Researcher: The target is small ribosomal subunit protein uS9 from Planctomycetota: MVAVKKDKINGDALGTGRRKSSIARVRVRAGSGKVTINRKPLEAYFVNDQDREAIVQTLESCSVREAVDVLVRVHGGGTTGQAGAVRMGLARALVSFNEEHFHTLRDGDFLTRDSRMKERKKPGLRGARRGVQFSKR

The starting nanobody, numbered sequentially along its chain, is: QVQLQESGGGLVQAGGSLRLSCAASGSIFGIVYMGWYRQAPGKEREFVAAIDSGGFPNYADSVKGRFTISRDNAKNTVYLQMNSLKPEDTAVYYCAVFIYRRRYTLYWGQGTQVTVSS

Co-folded model of the target and the binder:
């Protein structure tokens, strides 16, 4: 369940994301599509195309790319980890902006760190494989 | 559909004030925010101010402290009080209403000219 958070003073939709040692705090508000990371434009902060596209695709999946501004403070880790943290924080902020985004973002795996980790491991199966030695080699 | 009726633009000397109004009518449920954008000749349209359904305003940095947005929910009307106007505020100001139902729609007014002489 993604918690909905709005800034009590200015109404910004809030989201926090983590990836490895990276932490991103994301704000979403009405705007014109500006994305600012640590006071720099998105393109100046994330020079790698994949890192930028992860962030842009999240906005486009909710159809808000040109109607909101995004402000991010991110720290820790390398650029790939930071981009992942921002992606997750942005997805959470977009749920805070409009709760109807939850289904879109869940179905596109924007609300987890890794889509394959979304599958739950079956309880108990791991412990059934004890070190019984049958092998000839 | 949504109809937007704007008023309040005009010519004013630098340091002066204007008040813009925009009334929204028609199919107006699902408003996410109402606000104002502006476009100067040869420039891209830029965000000025918006007020969301919870009554929280937000402003572009260039207008903070000089402009105040407010909303009359009973009339579905948004107002932009523009004080301490500067020549760089000269632009066509567009009322905008951002609505979500099953999808987003951004409705625009026809625009009203604001001209600030030095």
């Amino acid at each position: 369940m993604v918690a909905v958070k709005k800034d009590k003073i200015n109404g910004d939709a809030l989201g926090t994301g983590r990836r490895k040692s990276s932490i991103a705090r994301v704000r979403v508000r009405a705007g014109s599509g500006k994305v600012t990371i640590n006071r720099k434009p998105l393109e100046a902060y994330f020079v790698n195309d994949q890192d930028r596209e992860a962030i842009v695709q999240t906005l486009e999946s909710c159809s808000v790319r040109e109607a909101v501004d995004v402000l991010v403070r991110v720290h820790g880790g390398g650029t790939t980890g930071q981009a992942g943290a921002v992606r997750m924080g942005l997805a959470r902020a977009l749920v805070s902006f409009n709760e109807e985004h939850f289904h879109t973002l869940r179905d596109g795996d924007f609300l987890t760190r890794d889509s394959r980790m979304k599958e739950r491991k079956k309880p108990g199966l791991r412990g059934a494989r004890r070190g019984v030695q049958f092998s000839k080699r | 559909q949504v109809q937007l009726q704007e008023s309040g633009g005009g010519l004013v000397q630098a340091g002066g004030s204007l008040r813009l109004s925009c009334a929204a009518s028609g199919s107006i449920f699902g408003i996410v925010y109402m606000g104002w954008y502006r476009q100067a000749p040869g420039k891209e349209r830029e965000f000025v101010a918006a007020i969301d359904s919870g009554g929280f305003p937000n402003y572009a940095d260039s207008v903070k402290g000089r402009f105040t947005i407010s909303r009359d929910n009973a009339k579905n009307t948004v107002y932009l009080q523009m004080n301490s106007l500067k020549p760089e505020d000269t632009a066509v100001y567009y009322c905008a209403v951002f609505i979500y139902r099953r999808r987003y729609t951004l409705y625009w007014g026809q625009g009203t000219q604001v001209t600030v002489s030095s």

Modeller: All structures and binding outcomes here are computed, with no affinity measurements behind them.

Researcher: What does p.Tyr33Leu/p.Pro57Tyr/p.Tyr100His do, with an edit in each CDR?

Modeller: Predicted affinity falls sharply, and the candidate has no reliable pose. Binder Tyr33 packs against target Ala30 and hydrogen-bonds to the Ala67 backbone, a bond leucine's side chain cannot make. That may matter, but binder Pro57, grazing target Asn10, and Tyr100, against target Glu100, change too.

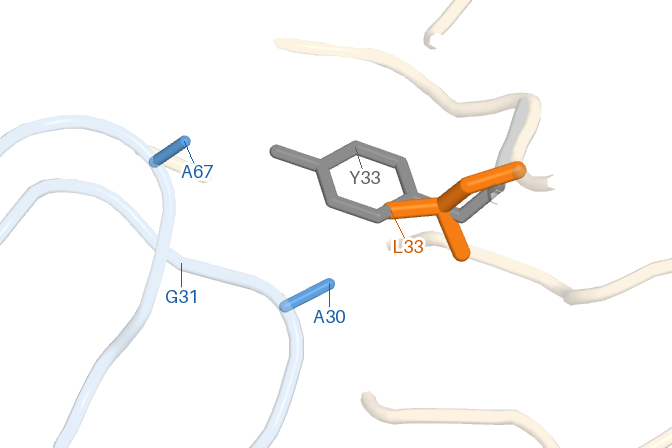
The p.Tyr33Leu edit overlaid on the earlier pose near Ala30, Gly31 and Ala67, with the old side chain gray, the new one orange and target residues blue. Dashes in these pictures mark polar contacts in a single prediction; some don't hold up in repeat predictions, and the text doesn't count them.

Researcher: And p.Tyr100Arg/p.Tyr104Ser, both in CDR3?

Modeller: The modelled interface improves, making this the template. Binder Arg100 still packs against target Glu100, now with a complementary charge. Ser104 gives up the tyrosine's contacts with target Ser63, Val64, Asn98 and His101, but the pose shifts: binder Tyr33, Phe98 and Leu106 gain packing on target Phe97, Val64 and Ala67, respectively. Binder Lys64 also leaves the like-charged target Arg29. The smaller serine may permit this reseating, though neither edit is isolated.

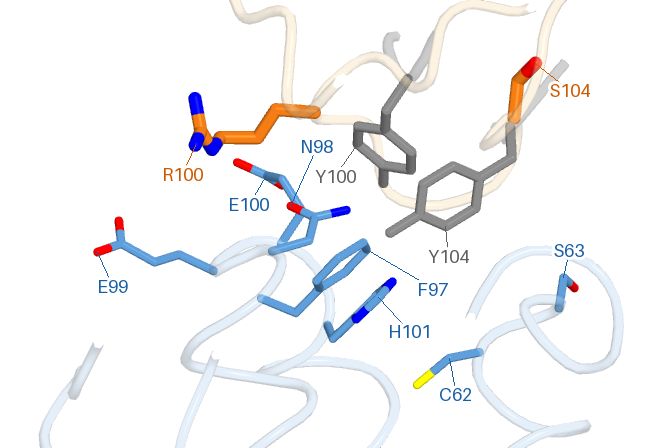
The p.Tyr100Arg/p.Tyr104Ser edits near target Ser63, Asn98, Glu100 and His101.

Researcher: What about p.Arg100Tyr/p.Arg102Gly in that loop?

Modeller: Computed binding goes down steeply. Tyr100 packs on target Glu100 and His101, but glycine loses Arg102's salt bridge to Glu100 and its hydrogen bond and packing with target His103. Removing both positive charges beside the glutamate plausibly explains the drop.

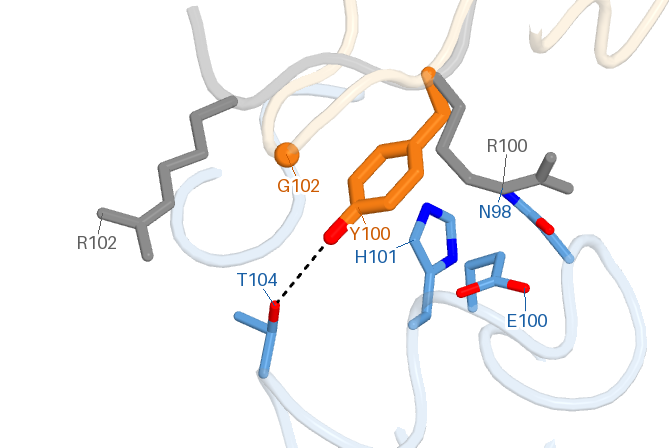
The p.Arg100Tyr/p.Arg102Gly edits near target Glu100 and His101, with the old binder overlaid on the new pose.

Researcher: How does p.Val32Thr/p.Asn58Thr fare, in CDR1 and CDR2?

Modeller: It is predicted to bind much worse, with no dependable pose. In the template, Val32 packs against target Phe97, while Asn58 lies against target Arg29 and hydrogen-bonds to the Ala30 backbone. Threonine adds polarity at the first site and shortens the reach at the second; either could hurt.

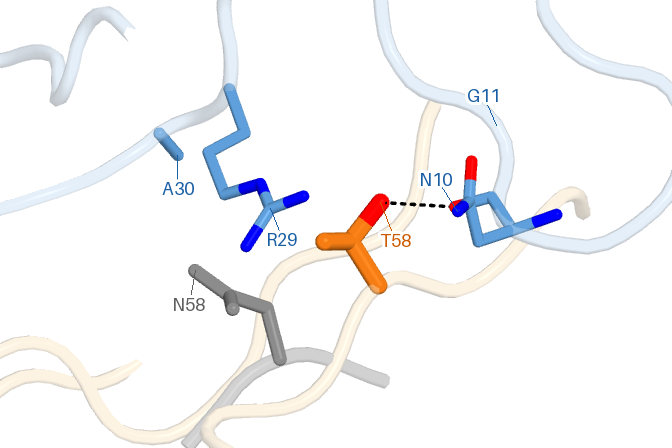
The p.Asn58Thr edit near target Arg29 and Ala30.

Researcher: Next is p.Asp52Tyr/p.Pro57Leu/p.Phe98Ile, across CDR2 and CDR3.

Modeller: Predicted affinity rises, and all three edits enter the template. Where Asp52 only grazes target Gly11, the longer Tyr52 hydrogen-bonds to the target's Ala30 backbone. Leu57 brushes target Asn10. Ile98 keeps only a light touch on target Ala67, losing phenylalanine's packing on Val64, Phe97 and Asn98. Meanwhile, binder Arg102 and Arg103 gain hydrogen bonds to target Thr104 and Glu60, respectively. The new bonds may outweigh the lost packing.

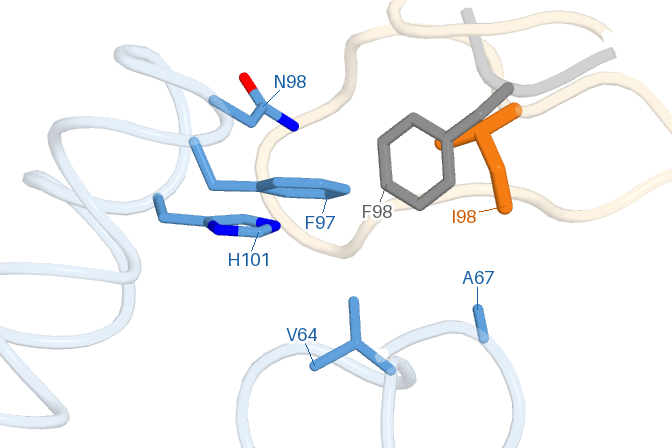
The p.Phe98Ile edit near target Val64, Ala67, Phe97 and Asn98.

Researcher: What happens with p.Phe56Arg/p.Arg101Leu?

Modeller: The modelled interface deteriorates badly, leaving no trustworthy pose. In CDR2, Phe56 lies along the target loop from Lys8 to Gly11, where arginine would replace a flat ring with a positive charge near lysine. Binder Arg101 bonds to target Asn98 through its backbone, which leucine retains, so position 56 is the likelier cause.

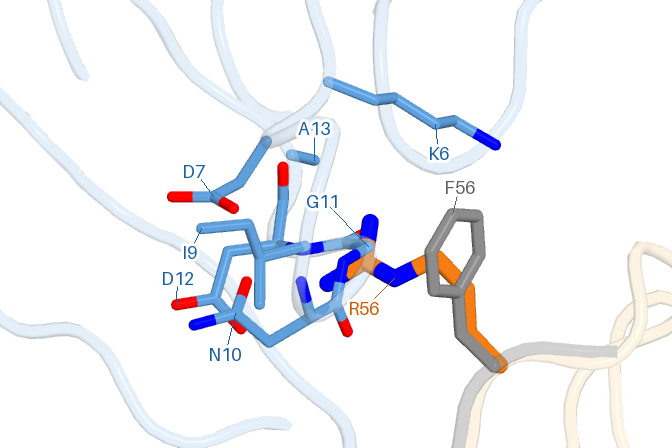
The p.Phe56Arg edit overlaid on the earlier pose near target Ile9, Asn10 and Gly11.

Researcher: And p.Tyr33Ile/p.Arg100Leu, in CDR1 and CDR3?

Modeller: That pair is predicted to weaken binding greatly, and no convincing pose emerges. Isoleucine lacks Tyr33's ring, which packs on target Ala30 and Phe97, and its hydroxyl for the Ala67 backbone. Leucine removes Arg100's charge beside target Glu100. Their effects cannot be separated.

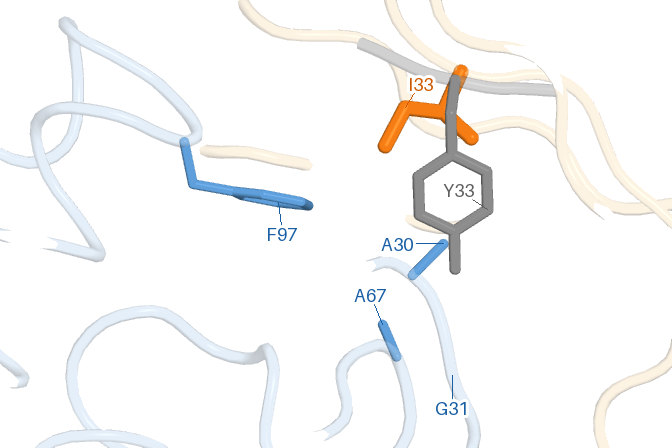
The p.Tyr33Ile edit overlaid on the earlier pose near target Ala30, Ala67 and Phe97.

Researcher: What comes of p.Phe56Tyr/p.Ser104Phe?

Modeller: Computed binding goes far down. In the current template, Ser104 hydrogen-bonds to target Cys62, Asn98 and His101. Phe104 trades those bonds for packing on target Cys62, Val64, Phe97 and Asn98. The pose shifts, and binder residues 100 to 102 lose contacts with target Glu100, Asn98 and His103. Tyr56 keeps most of its loop packing, so bulk at 104 looks the likelier problem.

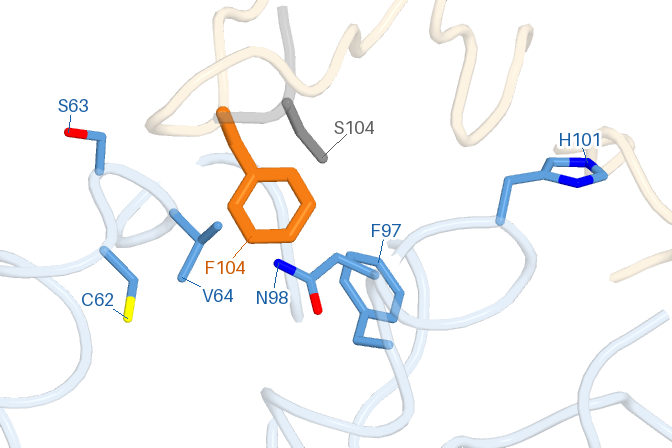
The p.Ser104Phe edit near target Cys62, Val64, Phe97, Asn98 and His101.

Researcher: How about p.Tyr52Asp/p.Phe56Gln/p.Ser104Leu?

Modeller: Predicted affinity drops heavily, without a credible pose. The candidate removes the tyrosine that reaches target Ala30, the ring against target Lys8 to Gly11, and the serine hydroxyl near target Asn98 and His101. Any of these losses could contribute.

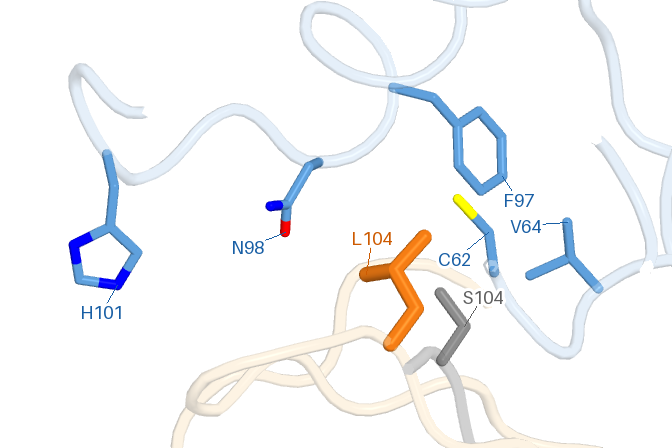
The p.Ser104Leu edit near target Cys62, Asn98 and His101.

Researcher: And p.Phe56Asn/p.Arg100Tyr/p.Ser104Tyr?

Modeller: This candidate is predicted to bind far worse. Of the target loop, Asn56 touches only Gly11, and Tyr100 keeps target Asn98 but loses Glu100. Tyr104 packs much as phenylalanine does and bonds to the backbones of target Leu94 and Asn98. Yet the pose shifts again, and binder Arg101 and Arg102 lose contacts, suggesting that a large residue at 104 gains its contacts at its neighbours' expense.

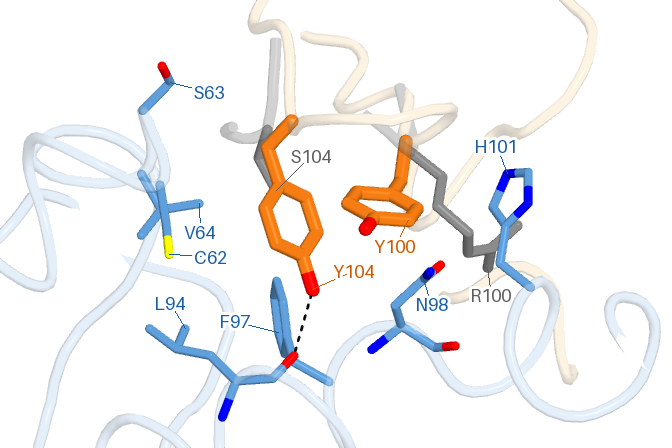
The p.Arg100Tyr/p.Ser104Tyr edits near target Cys62, Leu94, Phe97 and Asn98, with the old binder overlaid on the new pose.

Researcher: What does p.Phe56Arg/p.Arg103Met give?

Modeller: A large fall in computed binding, with the pose unresolved. Arginine again replaces the ring near target Lys8. In CDR3, methionine cannot reproduce Arg103's hydrogen bonds to target Ser63 and the backbones of Glu60 and Ser61. Both edits may cost something.

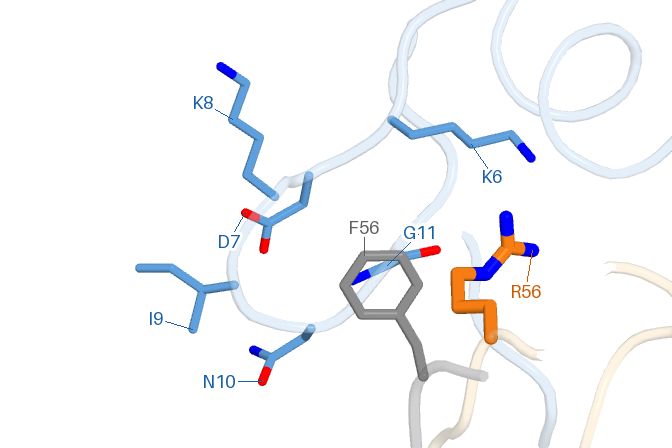
The p.Phe56Arg edit near target Lys8, Ile9, Asn10 and Gly11.

Researcher: And p.Phe56Tyr/p.Asn58Arg, both in CDR2?

Modeller: Predicted affinity is about unchanged, so the template stays. Tyr56 preserves the loop packing and adds a hydrogen bond to the target's Lys8 backbone. Arg58 keeps the bond to target Ala30 and forms a salt bridge with Asp69, but sits against the positive Arg29. Gains and repulsion may cancel. Tyrosine's tolerance here also supports suspecting Phe104 in the earlier pair.

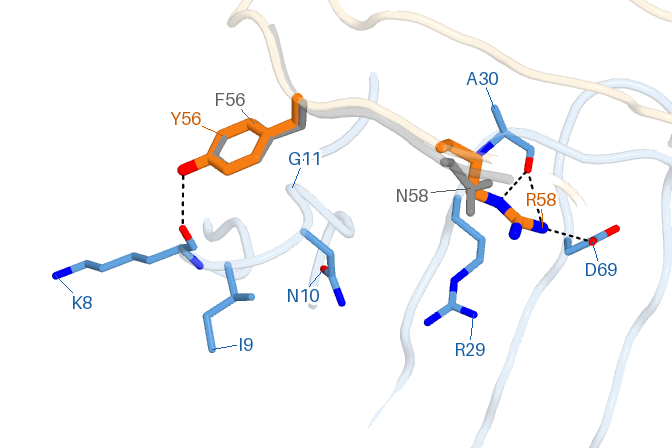
The p.Phe56Tyr/p.Asn58Arg edits near target Lys8, Arg29, Ala30 and Asp69.

Researcher: What about p.Tyr52Phe/p.Arg100Tyr/p.Arg103Gly?

Modeller: The modelled interface deteriorates severely, and no pose is reliable. Phe52 lacks the hydroxyl for bonding to target Ala30, Tyr100 lacks the charge suited to target Glu100, and Gly103 has no side chain to reach target Glu60, Ser61 or Ser63. No single edit can be blamed.

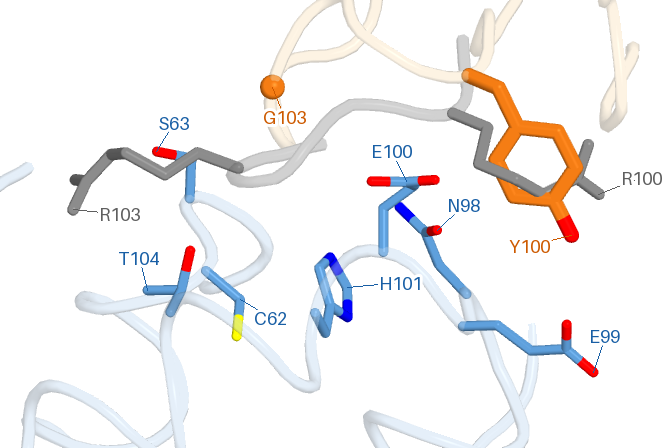
The p.Arg100Tyr/p.Arg103Gly edits overlaid on the earlier pose near target Ser63, Asn98 and Glu100.

Researcher: How does p.Tyr52Lys/p.Phe56Thr/p.Arg103Asn compare?

Modeller: Computed binding goes down markedly, again without a settled pose. CDR2 loses the rings that meet target Ala30 and Lys8 to Gly11. Asn103 can hydrogen-bond, but it is uncharged and may be too short to replace arginine near target Glu60 and Ser61.

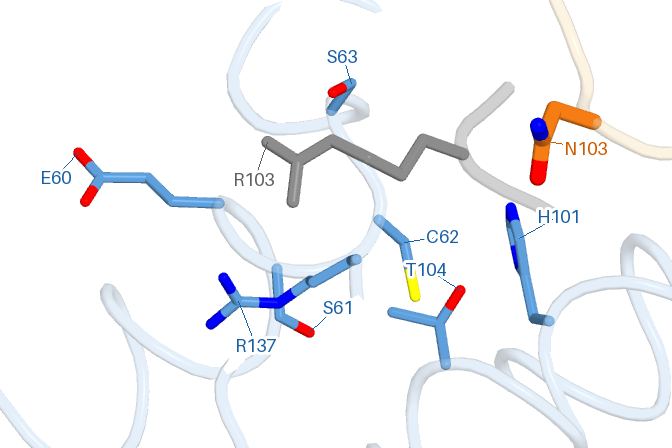
The p.Arg103Asn edit overlaid on the earlier pose near target Glu60, Ser61 and Ser63.

Researcher: And p.Ile98Leu/p.Arg103Lys, in CDR3?

Modeller: The pair is predicted to strengthen binding and becomes the template. Where Ile98 only brushes target Ala67, Leu98 packs against both Ala67 and Phe97, perhaps because its branch sits farther from the backbone. Lys103 loses arginine's hydrogen bonds but stays long and positive, packing on target Ser61, Cys62 and Thr104. Those bonds therefore seem dispensable, although the gain belongs to the edits jointly.

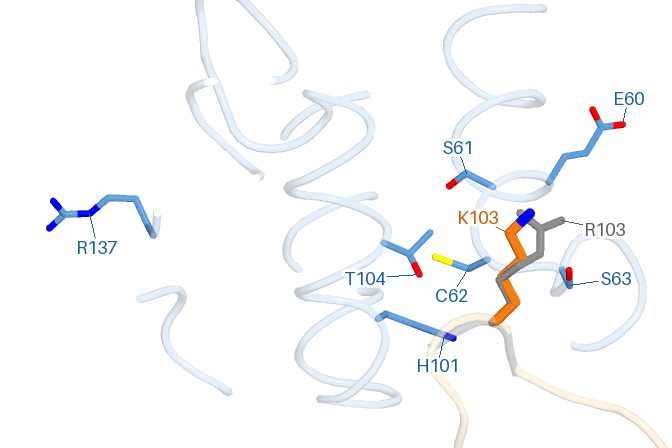
The p.Arg103Lys edit near target Glu60, Ser61, Cys62 and Thr104.

Researcher: Which design is best overall?

Modeller: That last candidate, predicted to bind far better than the start, with a confidently modelled interface. It carries p.Asp52Tyr/p.Pro57Leu/p.Phe98Leu/p.Tyr100Arg/p.Arg103Lys/p.Tyr104Ser: QVQLQESGGGLVQAGGSLRLSCAASGSIFGIVYMGWYRQAPGKEREFVAAIYSGGFLNYADSVKGRFTISRDNAKNTVYLQMNSLKPEDTAVYYCAVLIRRRKSTLYWGQGTQVTVSS

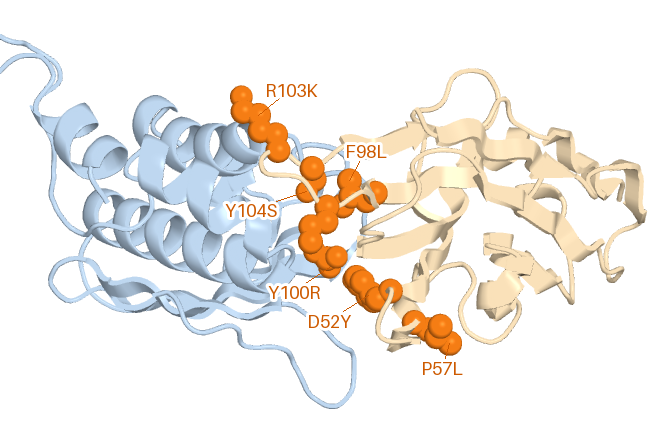
The final complex, with the target pale blue, the binder pale orange and side chains that differ from the start as orange spheres.

Researcher: What does this target want from a binder?

Modeller: The predictions favor aromatic side chains along its loops: binder Tyr33 and Tyr52 bonding to the target backbone at Ala67 and Ala30, phenylalanine or tyrosine at 56 against target Lys8 to Gly11, and the unedited framework Tyr37 and Phe47 around target Gly31. Binder Asn58 adds another bond to Ala30, while hydrophobic Val32 and Leu98 cover target Phe97.

In CDR3, they favor arginines at 100 and 102 near target Glu100 and His103, a long positive residue at 103, and a small serine at 104 bonding to target Cys62, Asn98 and His101. They disfavor losing the rings at 33, 52 or 56, stripping those CDR3 charges, or adding bulk at 104. Every candidate combines edits, so each single-position preference remains an inference.